Researcher: The target is a Mop domain-containing protein, possibly one domain of it: MHTSGKKYESRYKPWLEHKGKAILGEGRAKLLRAIHDSHSIRNAAKTLSIPYRSAWEHIRKIEKAIGSPVVKTHRGGAKGGGGAELTEEGARVLREYERYEQYLSSLSADEDYWEALDMKISARNKISGVVKAIEKGGVAASVKIEVSTPTIITALITRDAVDALDLKKGDYVEAVIKATEVMVSKE

The starting design is a 67-residue minibinder: MDDREFLRFIRIALRLAERMAELKSQSPDSSSSISIGLRFELENKKGDRYDARINYDDGTVTVEVRR

Folding the sequences together gives this model.
Amino acid sequence: MHTSGKKYESRYKPWLEHKGKAILGEGRAKLLRAIHDSHSIRNAAKTLSIPYRSAWEHIRKIEKAIGSPVVKTHRGGAKGGGGAELTEEGARVLREYERYEQYLSSLSADEDYWEALDMKISARNKISGVVKAIEKGGVAASVKIEVSTPTIITALITRDAVDALDLKKGDYVEAVIKATEVMVSKE
Amino acid sequence: MDDREFLRFIRIALRLAERMAELKSQSPDSSSSISIGLRFELENKKGDRYDARINYDDGTVTVEVRR
């Protein structure tokens, strides 16, 4: 129960958009899920502790943004809820949102999450070559590796740096890497 | 205030954007008219806050980062 070891606190907030407008975030997704599970807009609103009117306002905003219905109502529907269910489009957008939310939640925000993402970025710059020299000092060693095949290097730089260098596809450039940032791995 | 930490945050935000794009491309429910947005916030023990807004819209990824 001690959290003093965490280096960072992180928060994630996914949402779906259509034509630059947010249509479905956590709240609206919980509403659609509750409608799906209870077959009732009124019961879904109760479950989420929101007014029935507010639930309908959210539904209408989603439908306006998408341009098609996401909830359909019918008389004498499922028990305990007054006959509401998701349309095919409503179910599809809900499943898409939940897929992203599940992925993000699986990344759990602690120190290991950041290290896992860093390792994945490092793996994108794997450069194959032959060790040509090893020079050992006291606690450090210099390793020279010969690279003889065309190799793509992925660099992360700021937008301002791209603009300042006026970088364009086809430019002749140098990838500059500090020796201390080069790691060596062997199968 | 630490530029190395901020650059690390940017790098992680860009990688997260790539993973979100991969997930969308693999989704059987995906639609080209619906894109995904993500707001990602980080706070260190000193209270420094970093914020990224990531959007993936049909092959185009945008990432906005603030400190």

Where does it sit?

Modeller: Its first strand pairs with the target's strand from Glu9 to Glu17, while its helix lies against a helical surface including the target's Tyr100, Tyr103 and Trp114. Every structure and binding effect here is predicted; no binder has been made or tested. Each mutant is compared with the working design, the best so far.

Researcher: Is the binder improved by N55I?

Modeller: It appears not; predicted binding worsens. Asn55, on the binder's second strand, hydrogen-bonds to the target's Glu17. Isoleucine cannot, and finds no lasting partner. The pose shifts and the salt bridge to the target's Asp118 from binder Arg8 disappears, so that polar contact may help position the binder.

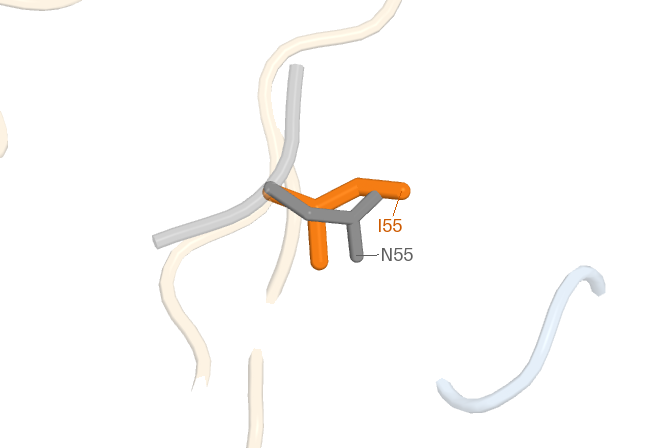
N55I, with the old binder overlaid on the new pose, shows the old side chain in gray and the new in orange, with no target residue (blue in these close-ups) near enough to draw. In every panel, a dashed line is a polar contact in that particular model; some don't hold up in repeat predictions, and the text doesn't count them.

Researcher: Tell me whether L23A leaves predicted binding better or worse.

Modeller: Worse. Leu23, in the binder's helix, rests against the target's Tyr100 and Tyr103 and makes a backbone hydrogen bond with Arg99. Alanine keeps only Tyr103, probably leaving the aromatic patch poorly covered.

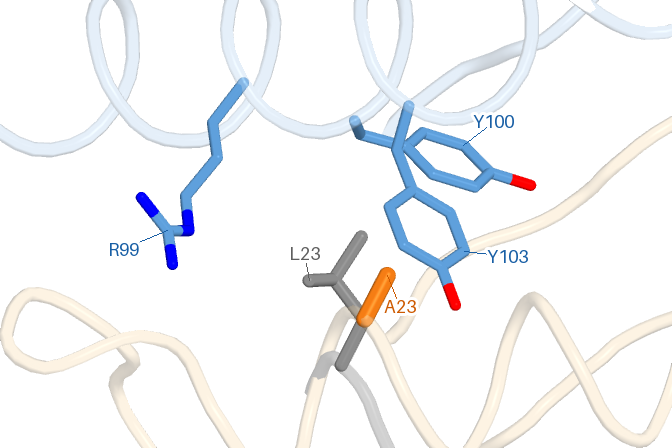
L23A is shown with the target's Arg99, Tyr100 and Tyr103.

Researcher: Does L23T reduce the predicted affinity?

Modeller: No, it leaves it about as is. Threonine loses both target tyrosines and only grazes Arg99. However, the pose shifts, and binder Arg8 picks up the target's Glu111 and Trp114. Those gains may compensate, so size at position 23 isn't the whole story. Leucine stays.

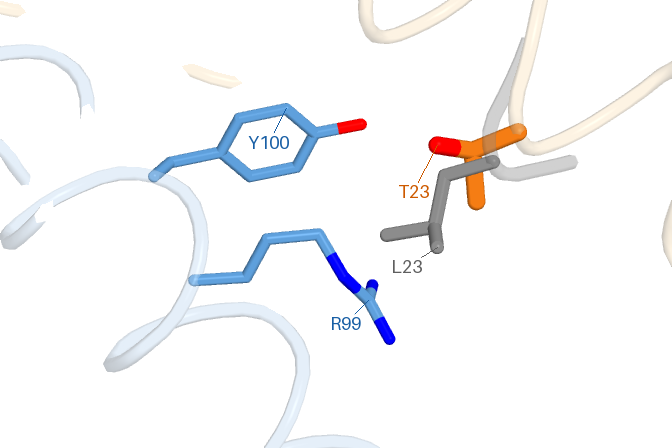
L23T is shown near the target's Arg99 and Tyr100, with the old binder overlaid on the new pose.

Researcher: Does R19H/M20A/E43K/N44Q strengthen the binder's hold?

Modeller: No, predicted binding gets far weaker. In the binder's helix, His19 still meets the target's Tyr103, but Ala20 keeps only Tyr100, where methionine also reached Tyr103 and Leu104. On the binder's strand, Lys43 touches the target's Glu9 without the former backbone pairing, and Gln44 trades Tyr8 for Lys7. The pose moves. Lost packing and pairing could both contribute, but no edit is isolated.

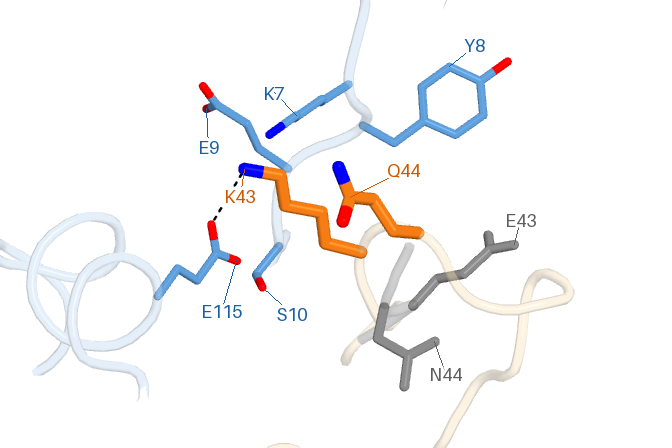
E43K and N44Q are shown with the target's Lys7, Tyr8, Glu9, Ser10 and Glu115.

Researcher: Is N44L worth synthesizing if I want tighter binding?

Modeller: No, it is predicted to bind worse. Asn44, at the end of the binder's first strand, lies against the target's Tyr8. Leucine only brushes Lys7, and binder Glu5 loses its hydrogen bond to Tyr8. The added hydrophobic surface apparently finds nothing to bury itself against.

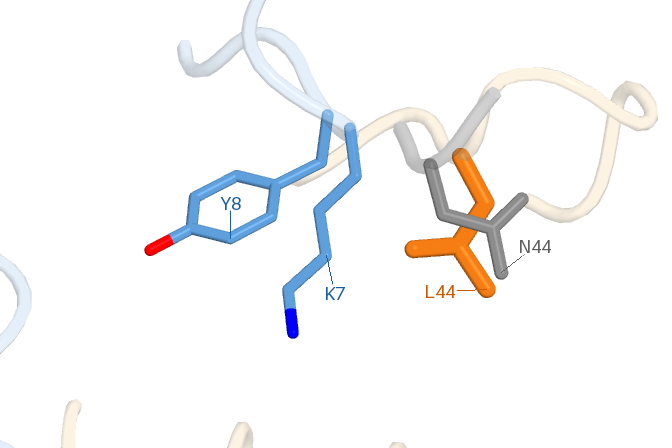
N44L is shown with the target's Lys7 and Tyr8.

Researcher: Is the binder improved by R11K/L14F/D29S/N55F?

Modeller: It appears not; modelled binding worsens greatly, and the pose shifts. In the binder's helix, Lys11 loses arginine's salt bridge to the target's Asp118, and Phe14 loses leucine's contact with Leu156. Loop residue Ser29 gives up the target's Arg92 and Arg95, and Phe55 gives up Glu17. The loss at 55 echoes N55I, though the blame cannot be divided.

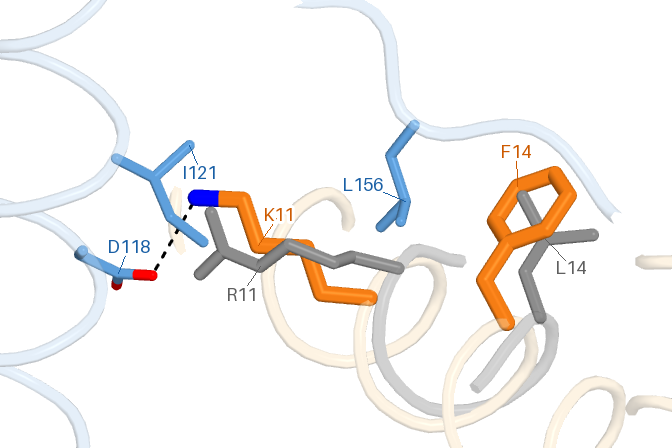
R11K and L14F are shown with the target's Asp118, Ile121 and Leu156, with the old binder overlaid on the new pose.

Researcher: Tell me whether L23F leaves predicted binding better or worse.

Modeller: Better. Phenylalanine keeps leucine's contacts with the target's Tyr100 and Tyr103 and also presses against Glu96 and Arg99. A broad ring plausibly suits this surface of tyrosines and long side chains. Binder Arg19, Ser27 and Gly37 gain hydrogen bonds to the target's Tyr103, Glu96 and Tyr100, respectively, although binder Asp29 loses its salt bridge to Arg95. This becomes the working design.

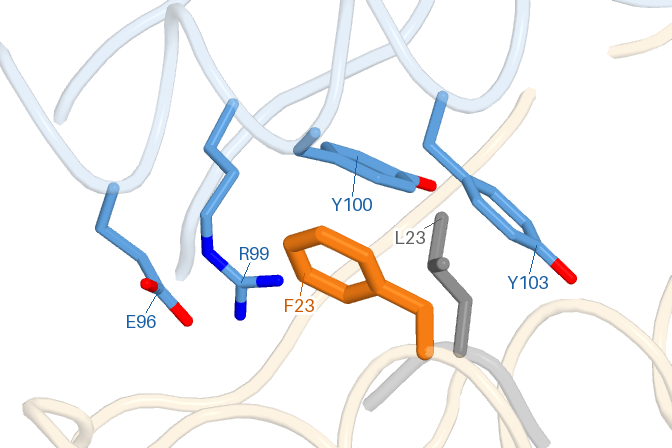
L23F is shown with the target's Glu96, Arg99, Tyr100 and Tyr103.

Researcher: Does K45E reduce the predicted affinity?

Modeller: No, it stays about the same. This binder loop residue touches the target's Lys7 either way. Glutamate adds a backbone hydrogen bond there, but no salt bridge despite the opposite charges. An exposed contact at the interface's edge may count for little. Lysine stays.

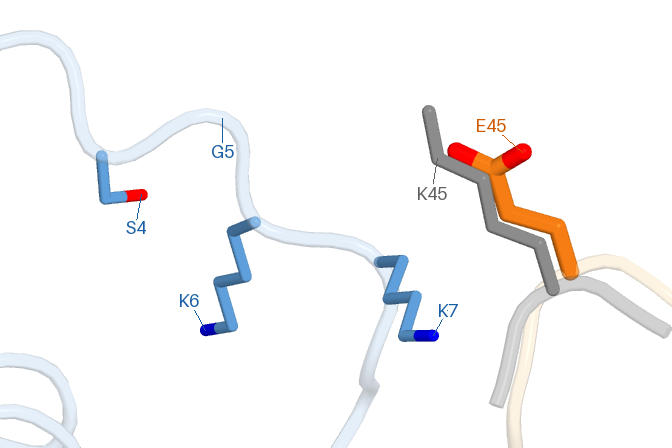
K45E is shown with the target's Ser4, Gly5, Lys6 and Lys7.

Researcher: Does R39V/F40L/E41Y/E43R strengthen the binder's hold?

Modeller: No, predicted binding gets weaker. These all lie on the binder's first strand, whose backbone pairing survives. Val39 packs against the target's Trp15 instead of Lys13, and Leu40 leaves Ser10 and Tyr12 for Trp114. Tyr41 touches Arg11 and Lys13 but lacks glutamate's salt bridge to Lys13, while Arg43 adds nothing. Pairing alone seems insufficient without suitable side chains.

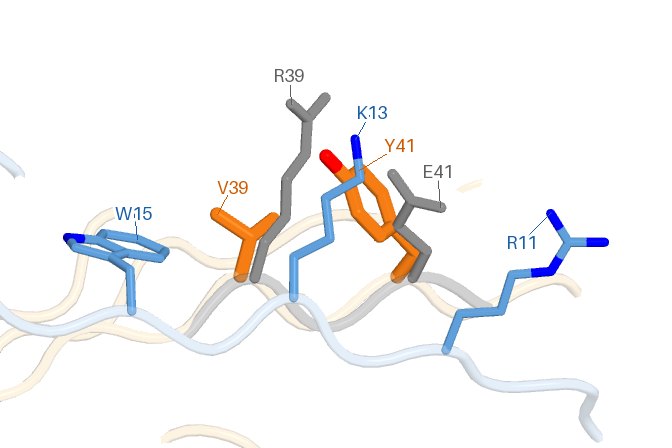
E41Y and R39V are shown with the target's Arg11, Lys13 and Trp15.

Researcher: Is L16F/Q26H/L38P/E43M worth synthesizing for tighter binding?

Modeller: No, it is expected to bind far worse, and no reliable pose emerges. In the working design's helix, Leu16 meets the target's Tyr12 and Gln26 grazes Arg99. On its strand, Leu38 nestles against the target's Tyr12, Pro14 and Leu104, and Glu43 pairs with Glu9. Proline is a natural suspect because it lacks a backbone NH and distorts strands, but it isn't tried alone.

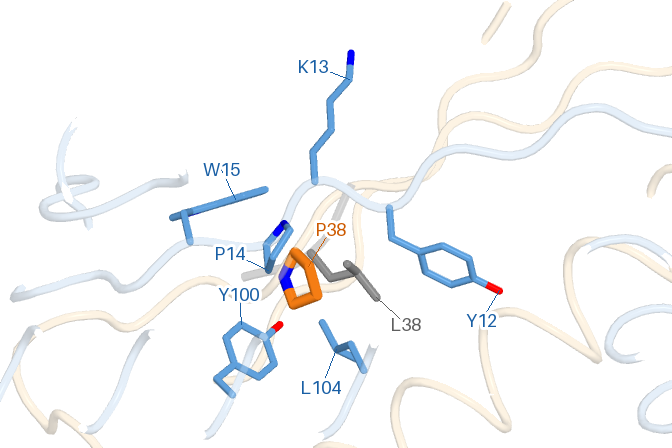
L38P, overlaid on the earlier design's pose, is shown with target residues including Tyr12, Pro14 and Leu104.

Researcher: Is the binder improved by F9W/I12L/L16D/E41F?

Modeller: It appears not; predicted binding is far worse, again without a dependable pose. The binder's Phe9, Ile12 and Leu16 form a hydrophobic helix face against the target's Trp114, Leu117 and Tyr12. Aspartate puts a charge on that face, and Phe41 cannot form the salt bridge to the target's Lys13. Either could be costly, though neither is isolated.

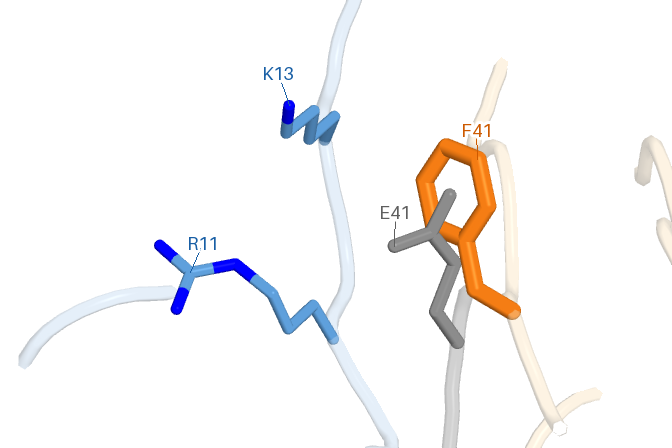
E41F is shown with the target's Arg11 and Lys13.

Researcher: Tell me whether R8Y/S33G/I36T/E41Q leaves predicted binding better or worse.

Modeller: Far worse. In the binder's helix, Tyr8 loses arginine's salt bridge to the target's Asp118. Loop residue Gly33 loses the target's His18, and strand residue Thr36 leaves Tyr100. The strand also slips: binder Thr36 now pairs with the target's Glu17, and Gln41 with Lys13 instead of Arg11. The original side chains may together help set that alignment.

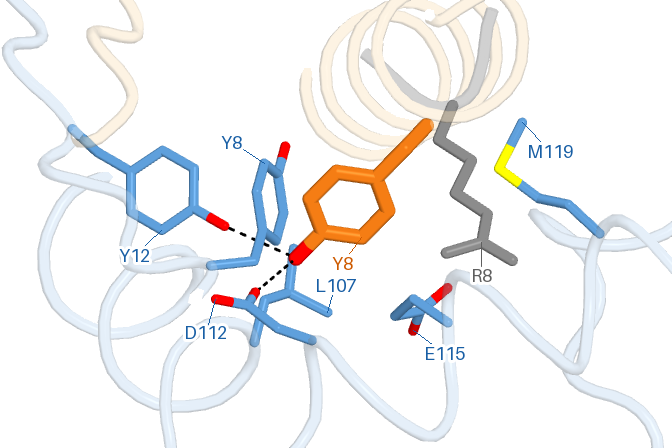
R8Y is shown with target residues including Tyr8, Tyr12 and Glu115, with the old binder overlaid on the new pose.

Researcher: Does E5N/L16I/F23M/I34V reduce the predicted affinity?

Modeller: Yes, it reduces it. In the binder's helix, Asn5 loses the target's Tyr8, Ile16 trades Tyr12 for Leu107, and Met23 keeps Arg99 and both tyrosines but not Glu96. Loop residue Val34 loses the target's His18. The hydrogen bonds that arrived with Phe23 vanish too, which is consistent with the ring mattering, though the other edits confound that reading.

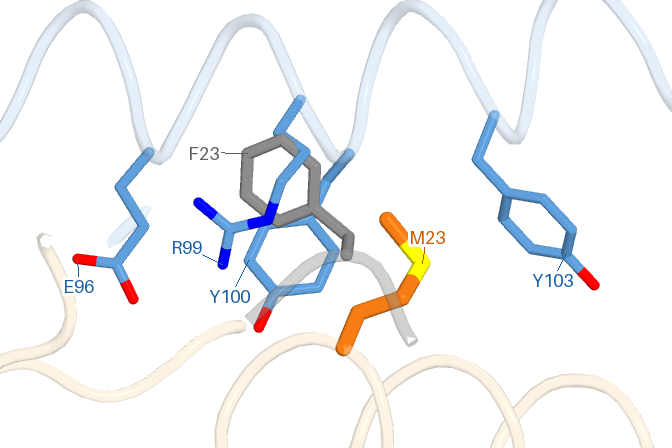
F23M is shown with the target's Glu96, Arg99, Tyr100 and Tyr103.

Researcher: Does R8W/L38F/E43D/N55Y strengthen the binder's hold?

Modeller: No, modelled binding gets far weaker. Binder Trp8 touches the target's Tyr8 and Asp118, and Tyr55 touches Glu17, but the salt bridge and hydrogen bond they replace are gone. Phe38 keeps leucine's partners. Asp43 stays paired and gains a salt bridge to the target's Arg11, but sits near the like-charged Glu9. Added bulk seems not to make up for lost polar contacts.

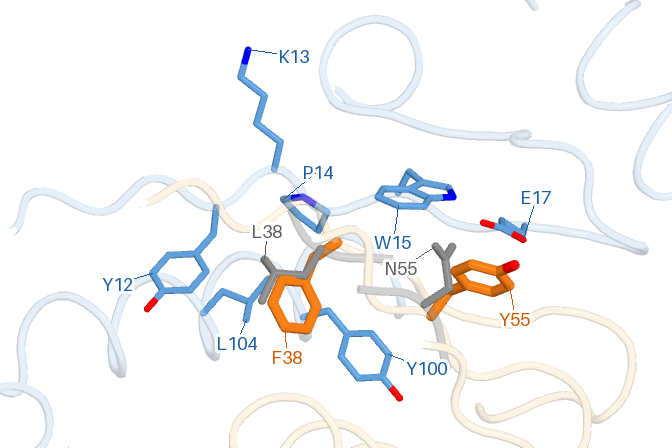
L38F and N55Y are shown with target residues including Tyr12, Pro14, Glu17 and Leu104.

Researcher: Is S33D/R39L/F40Y/E43V worth synthesizing for tighter binding?

Modeller: Yes, the prediction says it is likely worth it, and these edits carry forward. In the binder's loop, Asp33 keeps serine's backbone hydrogen bond with the target's His18, adds a side-chain one, and forms a salt bridge with Arg92. Nearby, binder Ser30 gains the target's Arg92, and Ser31 and Ile34 gain Glu96, although the helix gives up contacts with Tyr8 and Trp114.

On the strand, Leu39, Tyr40 and Val43 keep their predecessors' partners. Leu39 removes a positive charge beside the target's Lys13, and valine favors strands. The loop contacts are the most visible gain, but no edit can take sole credit.

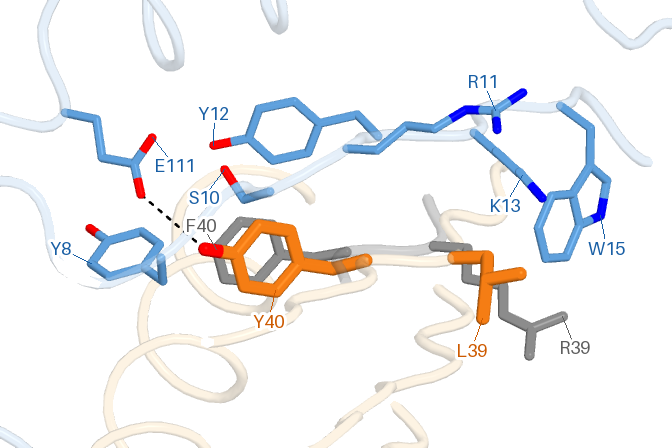
F40Y and R39L are shown with target residues including Ser10, Tyr12, Lys13 and Trp15.

Researcher: Which design comes out best?

Modeller: The one carrying L23F/S33D/R39L/F40Y/E43V. It has a confidently modelled interface and is predicted to bind far better than the start. Its sequence is: MDDREFLRFIRIALRLAERMAEFKSQSPDSSSDISIGLLYELVNKKGDRYDARINYDDGTVTVEVRR

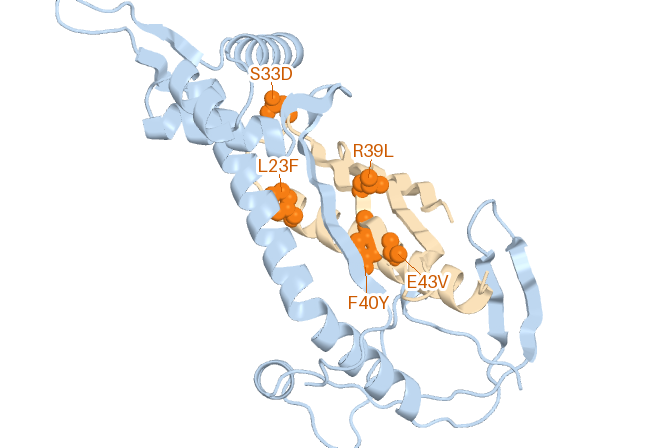
The final complex shows the target in pale blue, the binder in pale orange, and side chains that differ from the start as orange spheres.

Researcher: What does this target want from a binder?

Modeller: The predictions favor a strand paired with the target's Glu9 to Glu17 through binder positions 35, 37, 39, 41 and 43. They favor hydrophobic side chains at binder 36 and 38 against the target's Tyr100, Tyr12 and Leu104, and an aromatic ring at 40. The clearest single gain is phenylalanine at binder 23, covering the target's Glu96, Arg99, Tyr100 and Tyr103.

Around that core, they favor matched polar partners: binder Asn55 for the target's Glu17 and, on evidence from combined edits, Asp33 for His18 and Arg92, Glu41 for Lys13, and helix arginines for Glu115 and Asp118.

They argue against alanine at binder 23 and hydrophobic replacements for Asn44 or Asn55. More tentatively, avoid proline in the pairing strand, charge on the helix's hydrophobic face, and bulky rings in place of salt bridges.